The target is Glutaredoxin domain-containing protein: MPPFLKPNCENKMEFYMVYGITDCPACLRACALLMENEKEYVFVETDFSSTYRKQLKEQFKWNTFPIIVIIKEGGEEVIGGYTDLEYVIKKESIAPT

The starting antibody Fv, with its heavy chain (HC) and light chain (LC) each numbered sequentially: VH: EVQLEQSGAELMKPGASVKISCKATGYSLNDYFTEWIKQRPGHSLEWIGEIYAGDGFVYYNEKVKGKVTFTADASSNTAYMQLSSLTSEDSAVYYCARTNPRDNYWGQGTTLTVSS VL: DIELTQSPATLSVTPGDSVSLSCRASQSVSSYLHWYQQKSHESPRLLIKYATSLESGIPSRFSGSGSGTDFTLSINSVETEDFGVYFCQQTVQPLRTFGGGTKLDIK

All structures here are computed rather than measured, so read every effect on binding as a prediction.

Q: What happens when the starting design, our first template, takes HC R102L in CDR-H3 and LC Q93R in CDR-L3?

A: The variant is predicted to bind better and becomes the template. HC Leu102 gives up the arginine's hydrogen bond to target Thr97 and finds no lasting partner. Where LC Gln93 hydrogen-bonds to the backbone of target Val78, the longer Arg93 rests against Val78 and reaches the backbone of target Phe60. That reach may explain the gain, though neither edit is tested alone.

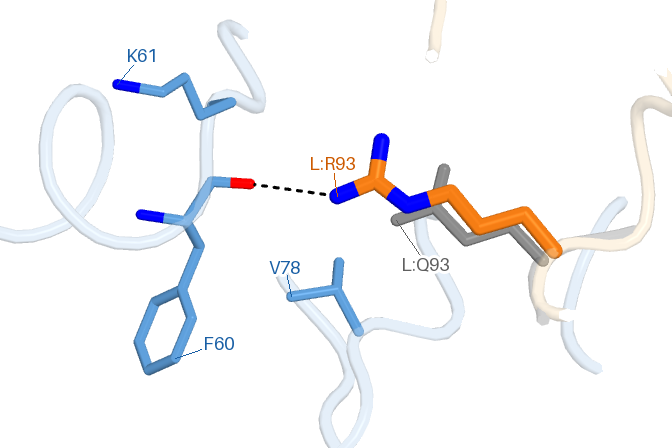
LC Q93R beside target Phe60, Lys61 and Val78, with the old side chain gray, the new one orange and target residues blue. Only one of the repeated predictions is pictured each time, with dashes for its possible hydrogen bonds; the description keeps to bonds found in a majority of the models.

Q: What about LC R93K and LC R96S, both in CDR-L3?

A: This pair is predicted to bind worse, so the template stays. LC Lys93 still lies against target Val78 but loses the bond to Phe60, suggesting that positive charge alone cannot replace arginine's branched tip. LC Ser96 removes a like charge near target Lys91 but makes no stable contact.

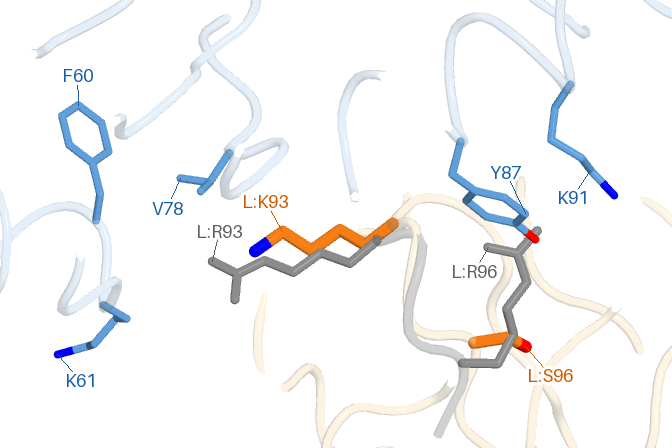
LC R93K and R96S with target Phe60, Lys61, Val78, Tyr87 and Lys91.

Q: How does HC Y59G, in CDR-H2, fare alongside LC R93N?

A: It is predicted to bind far worse and is dropped. HC Tyr59 hydrogen-bonds to target Asp84 and sits against Asp84 and Tyr87, which glycine has no side chain to do. LC Asn93 may also be too short to reach target Phe60. The variant cannot be placed reliably on the target, so these reasons are inferred from the template.

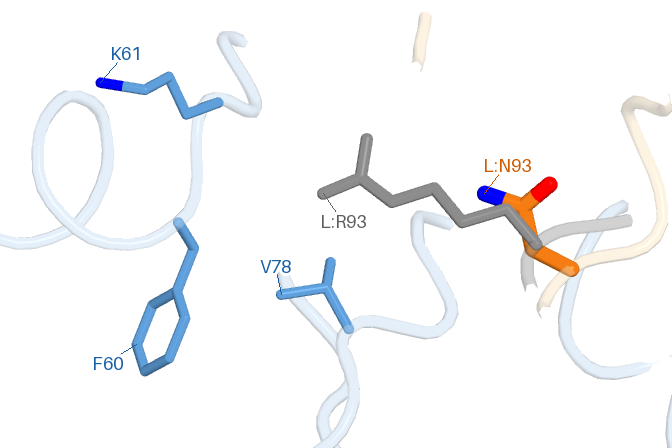
LC R93N overlaid on the template's pose, near target Phe60, Lys61 and Val78.

Q: And HC E50K in CDR-H2, with LC Y32N in CDR-L1?

A: The variant is predicted to bind far worse, with no clear binding position, and is discarded. HC Glu50 hydrogen-bonds to target Tyr87 and forms a salt bridge with Lys91, so a lysine there would probably turn attraction into repulsion. LC Tyr32 only grazes target Lys72 and Glu77, leaving less to lose.

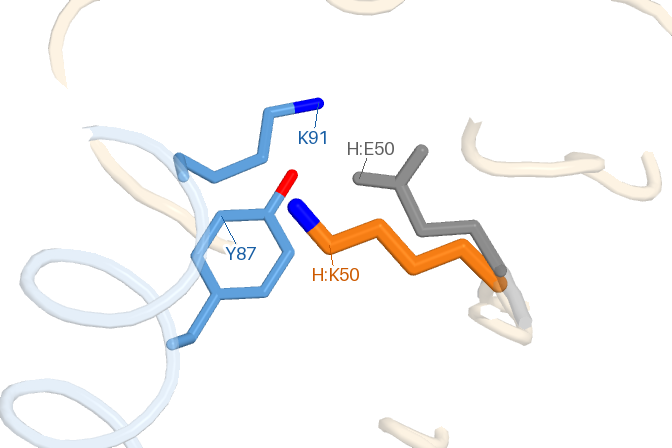
HC E50K laid onto the template's pose, beside target Tyr87 and Lys91.

Q: Suppose we combine HC F57E in CDR-H2 with LC P94V in CDR-L3?

A: The combination is predicted to bind much worse, and the template stands. The ring of HC Phe57 lies across target Glu86, Tyr87 and Lys90; glutamate would remove that surface and bring a negative charge near Glu86. LC Pro94 fits against target Asp84 and Tyr87, and valine may not preserve the loop's shape. The new contacts are too uncertain to read.

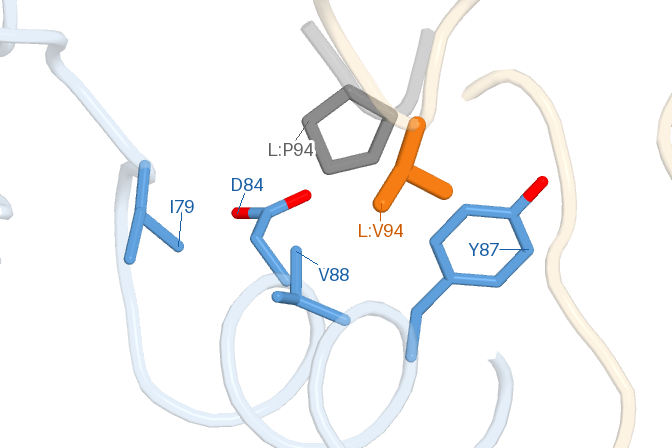
LC P94V on the template's pose, with target Ile79, Asp84, Tyr87 and Val88.

Q: What do HC Y32A in CDR-H1 and HC Y59M do together?

A: They give a variant predicted to bind far worse, and neither is kept. HC Tyr32 merely brushes target Thr97. Methionine at HC 59 offers hydrophobic bulk, but no hydroxyl for target Asp84 and no ring for Tyr87. That seems the likelier cost, although no dependable model of the complex emerges.

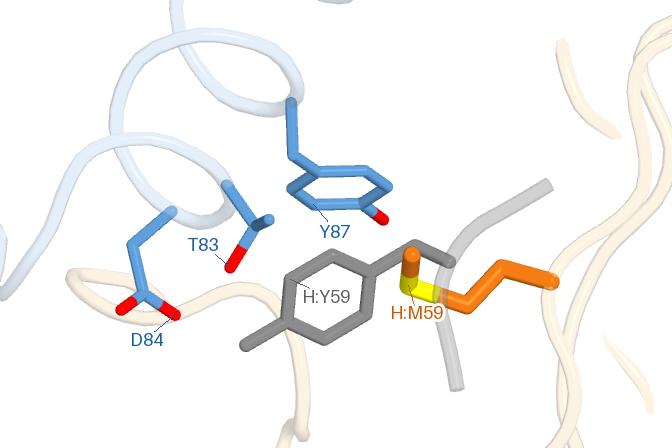
HC Y59M beside target Thr83, Asp84 and Tyr87.

Q: Where do HC N100R in CDR-H3, LC Y32M and LC P94L take us?

A: To a variant predicted to bind far worse, which is set aside. HC Asn100 only skims target Thr97, and LC Tyr32 is similarly peripheral. LC Pro94 is the closely fitted residue, and leucine may crowd target Asp84 and Tyr87. With three edits and an unresolved pose, the cause remains open.

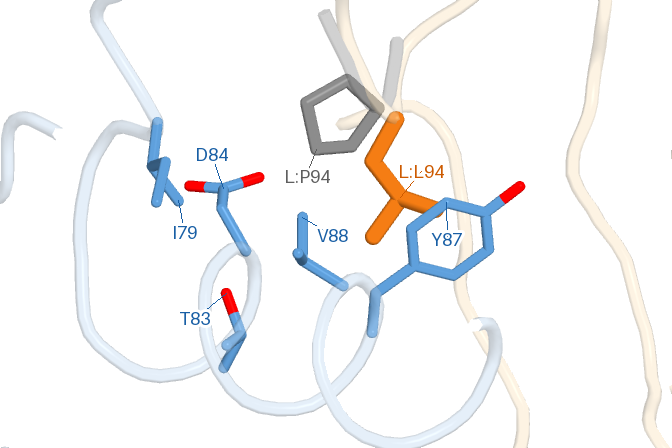
LC P94L superimposed on the template's pose, among target Ile79, Thr83, Asp84, Tyr87 and Val88.

Q: What if two lysines enter, through HC Y32K and HC F57K?

A: The antibody is predicted to bind much worse, so the template is unchanged. No trustworthy placement is found. Beyond disturbing HC Tyr32's faint contact with target Thr97, the edits replace the HC Phe57 ring with a flexible, positive side chain that target Lys90 could repel.

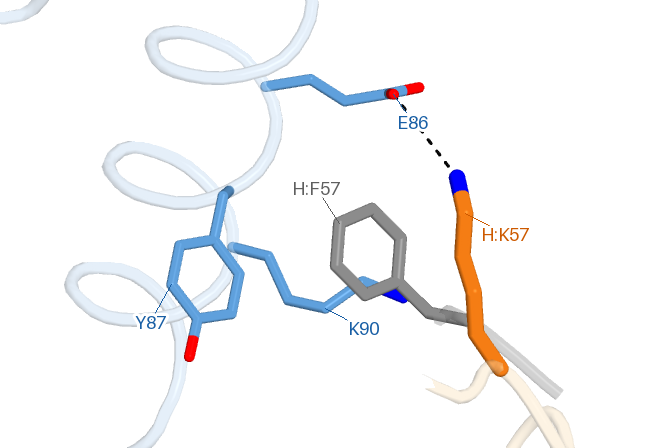
HC F57K with target Glu86, Tyr87 and Lys90.

Q: And two aromatic rings, HC T99Y in CDR-H3 and LC R96F?

A: This variant is predicted to bind far worse and is not retained. HC Thr99 and LC Arg96 both lie near target Lys91. Phenylalanine removes a like charge, but two rings may overfill the space around that lysine; the modelled complex is too uncertain to tell. Both variants lacking LC Arg96 fare worse, so it may have a role its target contacts do not reveal.

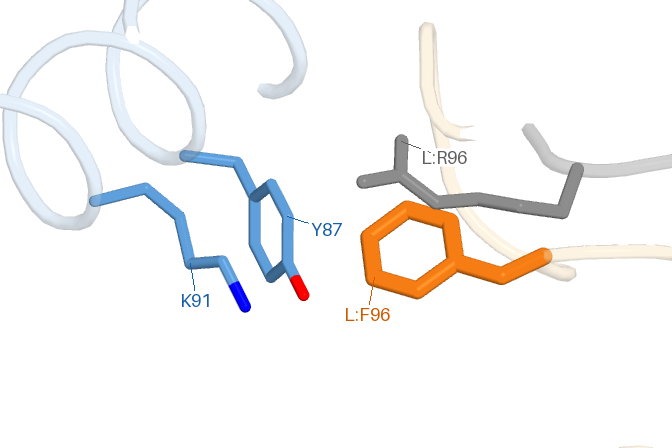
LC R96F beside target Tyr87 and Lys91.

Q: How about HC Y32F with HC Y59A?

A: The pair is predicted to bind far worse, leaves the pose undefined and is dropped. HC Phe32 retains a ring, a mild change, while HC Ala59 lacks the groups that meet target Asp84 and Tyr87. Three replacements of HC Tyr59 now accompany large losses, which suggests that it matters, though each comes with another edit.

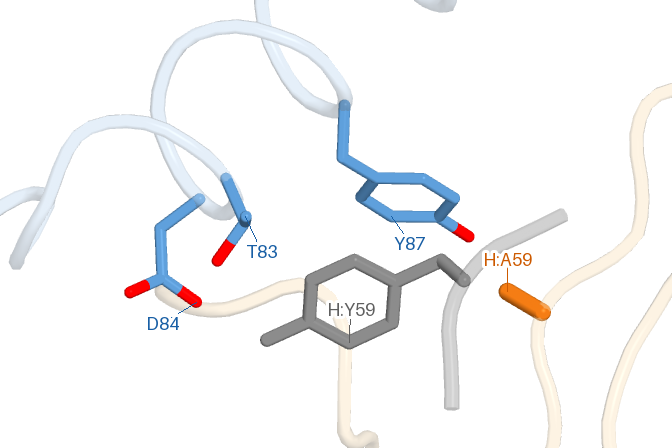
HC Y59A with target Thr83, Asp84 and Tyr87.

Q: What follows from HC E50I and HC F57N, both in CDR-H2?

A: The result is predicted to bind much worse, and we keep the template. HC Ile50 can form neither the hydrogen bond to target Tyr87 nor the salt bridge to Lys91. Small, polar HC Asn57 would cover less of the target helix than phenylalanine. Both losses are plausible, but there is no reliable structure to confirm them.

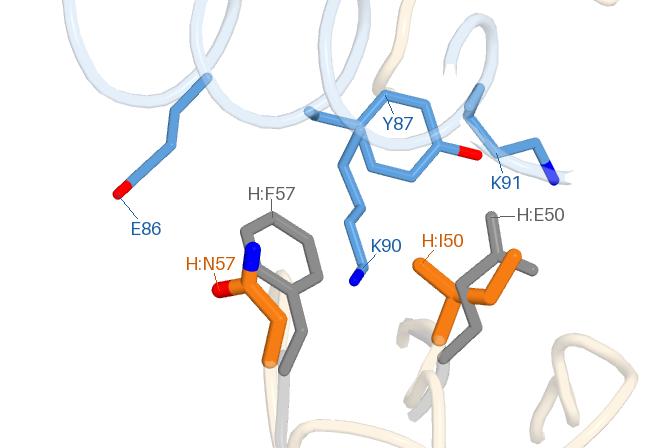
HC F57N and E50I placed on the template's pose, with target Glu86, Tyr87, Lys90 and Lys91.

Q: What would you expect from HC E50W, HC N100H and LC P94D?

A: Together they yield an antibody predicted to bind far worse, and none is carried forward. Its orientation on the target is unclear. HC Trp50 removes the charge partner of target Lys91, and LC Asp94 would put an acid beside target Asp84. Either seems more disruptive than altering the glancing contact between HC Asn100 and target Thr97.

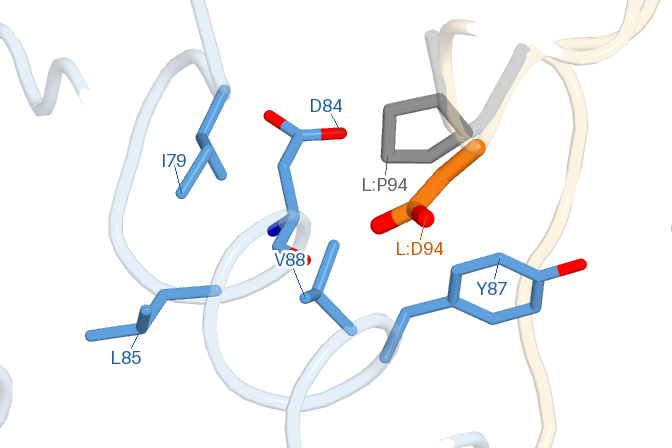
LC P94D overlaid on the template's pose, near target Ile79, Asp84, Leu85, Tyr87 and Val88.

Q: What happens with LC S30R and LC Y32K, both in CDR-L1?

A: This variant is predicted to bind better and becomes the template. LC Ser30 has no steady partner, whereas Arg30 hydrogen-bonds to the backbone of target Gly74, lies along Gly75 and Glu77, and forms a salt bridge with Glu77. LC Lys32 turns the tyrosine's light touch into another salt bridge with Glu77. Together these attractions appear to outweigh the nearness of LC Lys32 to target Lys72. Elsewhere, HC Tyr59 gains contact with target Thr83, and LC Gln27 with target Lys61.

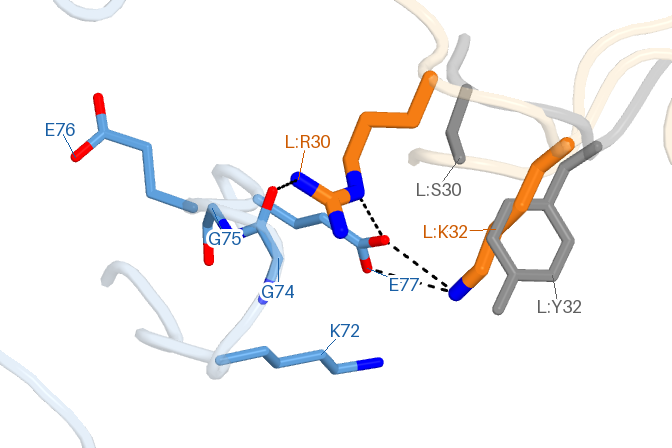
LC S30R and Y32K beside target Lys72, Gly74, Gly75, Glu76 and Glu77.

Q: How does this template respond to HC F33V in CDR-H1, LC R30K and LC P94G?

A: The variant is predicted to bind far worse and is discarded. HC Phe33 nestles against target Lys90, Lys91 and Ile94, a span valine probably cannot cover. LC Lys30 keeps the charge but may miss arginine's bond to target Gly74. LC Gly94 removes the ring that meets target Ile79, Asp84 and Tyr87, and may loosen the loop. No convincing pose is available to check these ideas.

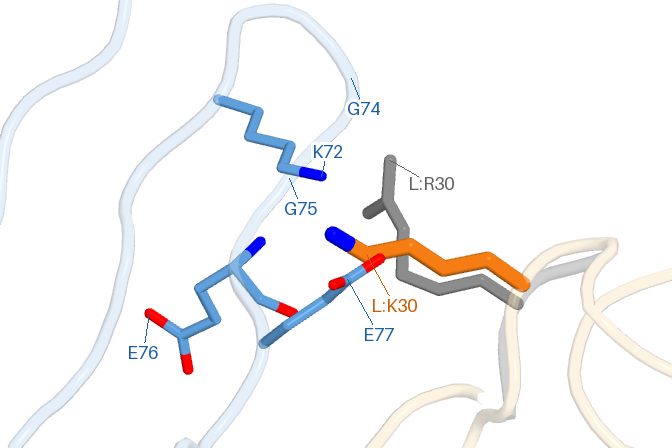
LC R30K laid onto the template's pose, with target Lys72, Gly74, Gly75, Glu76 and Glu77.

Q: What if CDR-H3 takes HC T99N, P101K and L102G at once?

A: The antibody is predicted to bind better, and all three edits join the template. HC Lys101 leans on target Thr97, where proline has no stable contact. HC Asn99 loses threonine's slight touch on target Lys91, and HC 102 stays unengaged. These small changes explain the gain only in part; removing a proline and adding a glycine might let the loop settle differently.

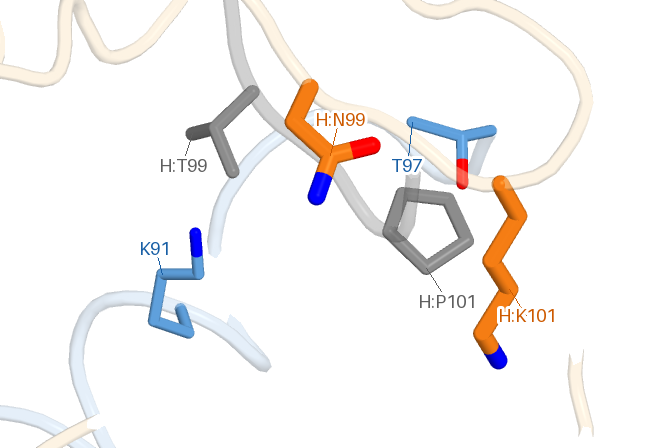
HC P101K and T99N with target Lys91 and Thr97.

Q: Back in CDR-L3, what comes of LC V92K and LC R93M?

A: The variant is predicted to bind worse, so the template holds. LC Val92 sits against target Glu77, while Lys92 only brushes Glu77 and Val78 despite its complementary charge. LC Arg93, which in this template hydrogen-bonds to the backbone of target Val78, gives way to a methionine that just skims Trp62, Val78 and Ile79. The salt bridge from LC Lys32 to target Glu77 also disappears, as does LC Gln27's contact with target Lys61.

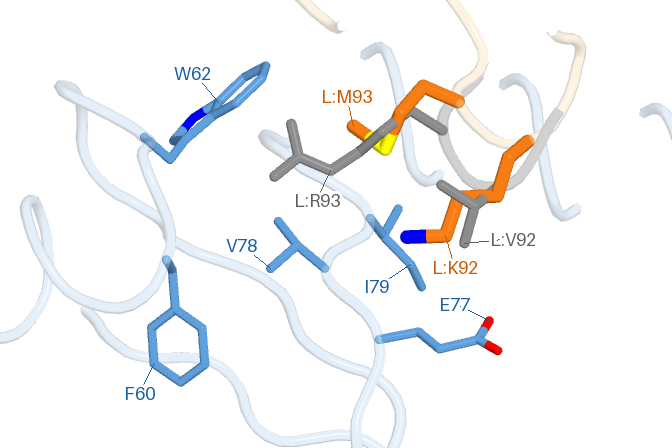
LC R93M and V92K among target Phe60, Trp62, Glu77, Val78 and Ile79.

Q: And HC N100T with HC D103G, in CDR-H3?

A: This variant is predicted to bind about as well as the template, which is kept. Neither position holds a steady target contact before or after, consistent with the neutral result. HC Tyr59 loses its contact with target Thr83 at no evident net cost.

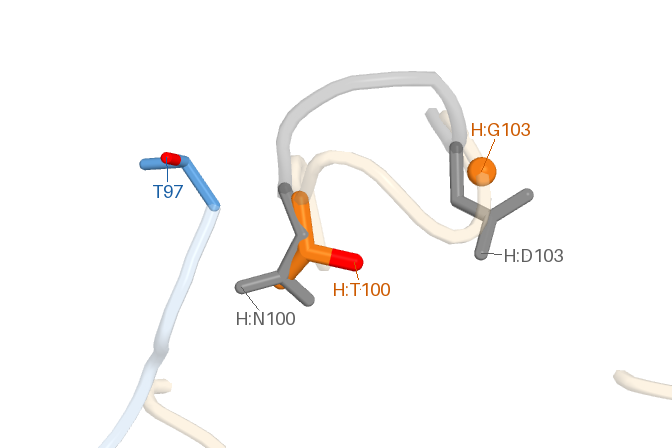
HC N100T and D103G with target Thr97.

The best design carries HC T99N, P101K and R102G (by way of leucine), with LC S30R, Y32K and Q93R. It is predicted to bind far better than the start, and its interface is modelled with moderate confidence.

Its sequence: VH: EVQLEQSGAELMKPGASVKISCKATGYSLNDYFTEWIKQRPGHSLEWIGEIYAGDGFVYYNEKVKGKVTFTADASSNTAYMQLSSLTSEDSAVYYCARNNKGDNYWGQGTTLTVSS VL: DIELTQSPATLSVTPGDSVSLSCRASQSVRSKLHWYQQKSHESPRLLIKYATSLESGIPSRFSGSGSGTDFTLSINSVETEDFGVYFCQQTVRPLRTFGGGTKLDIK

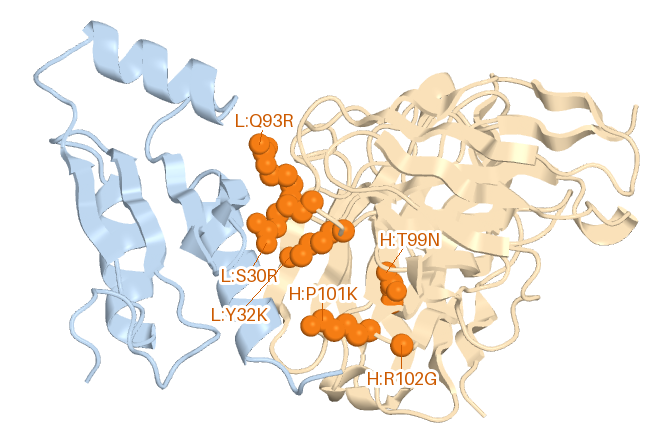
The whole final complex, with the target pale blue, the binder pale orange and side chains that differ from the start as orange spheres.

So what does this target want from a binder? Along the target helix from Thr83 to Lys91, the predictions favor aromatic rings supported by acids. HC Phe33 and Tyr52 cover target Lys90 and nearby Ile94, while HC Phe57, HC Tyr59 and the compact, rigid LC Pro94 gather around target Tyr87. HC Tyr59 also hydrogen-bonds to target Asp84. HC Glu50 engages target Tyr87 and Lys91, and HC Asp55 pairs with target Lys90.

Along the target strand carrying Glu77 and Val78, the predictions favor long, basic side chains in particular places: LC Arg30 and Lys32 for salt bridges to Glu77, and LC Arg93 for a backbone hydrogen bond, with valine retained at LC 92. CDR-H3 makes little contact and accepts several changes, with HC Lys101 reaching target Thr97.

The predictions argue against stripping the rings from HC 33, 57 or 59, removing the acid at HC 50, replacing LC Arg93 or Pro94, or putting rings at both HC 99 and LC 96. Since every variant combines edits, these preferences are inferences from the overall pattern, strongest where different replacements at one position point the same way.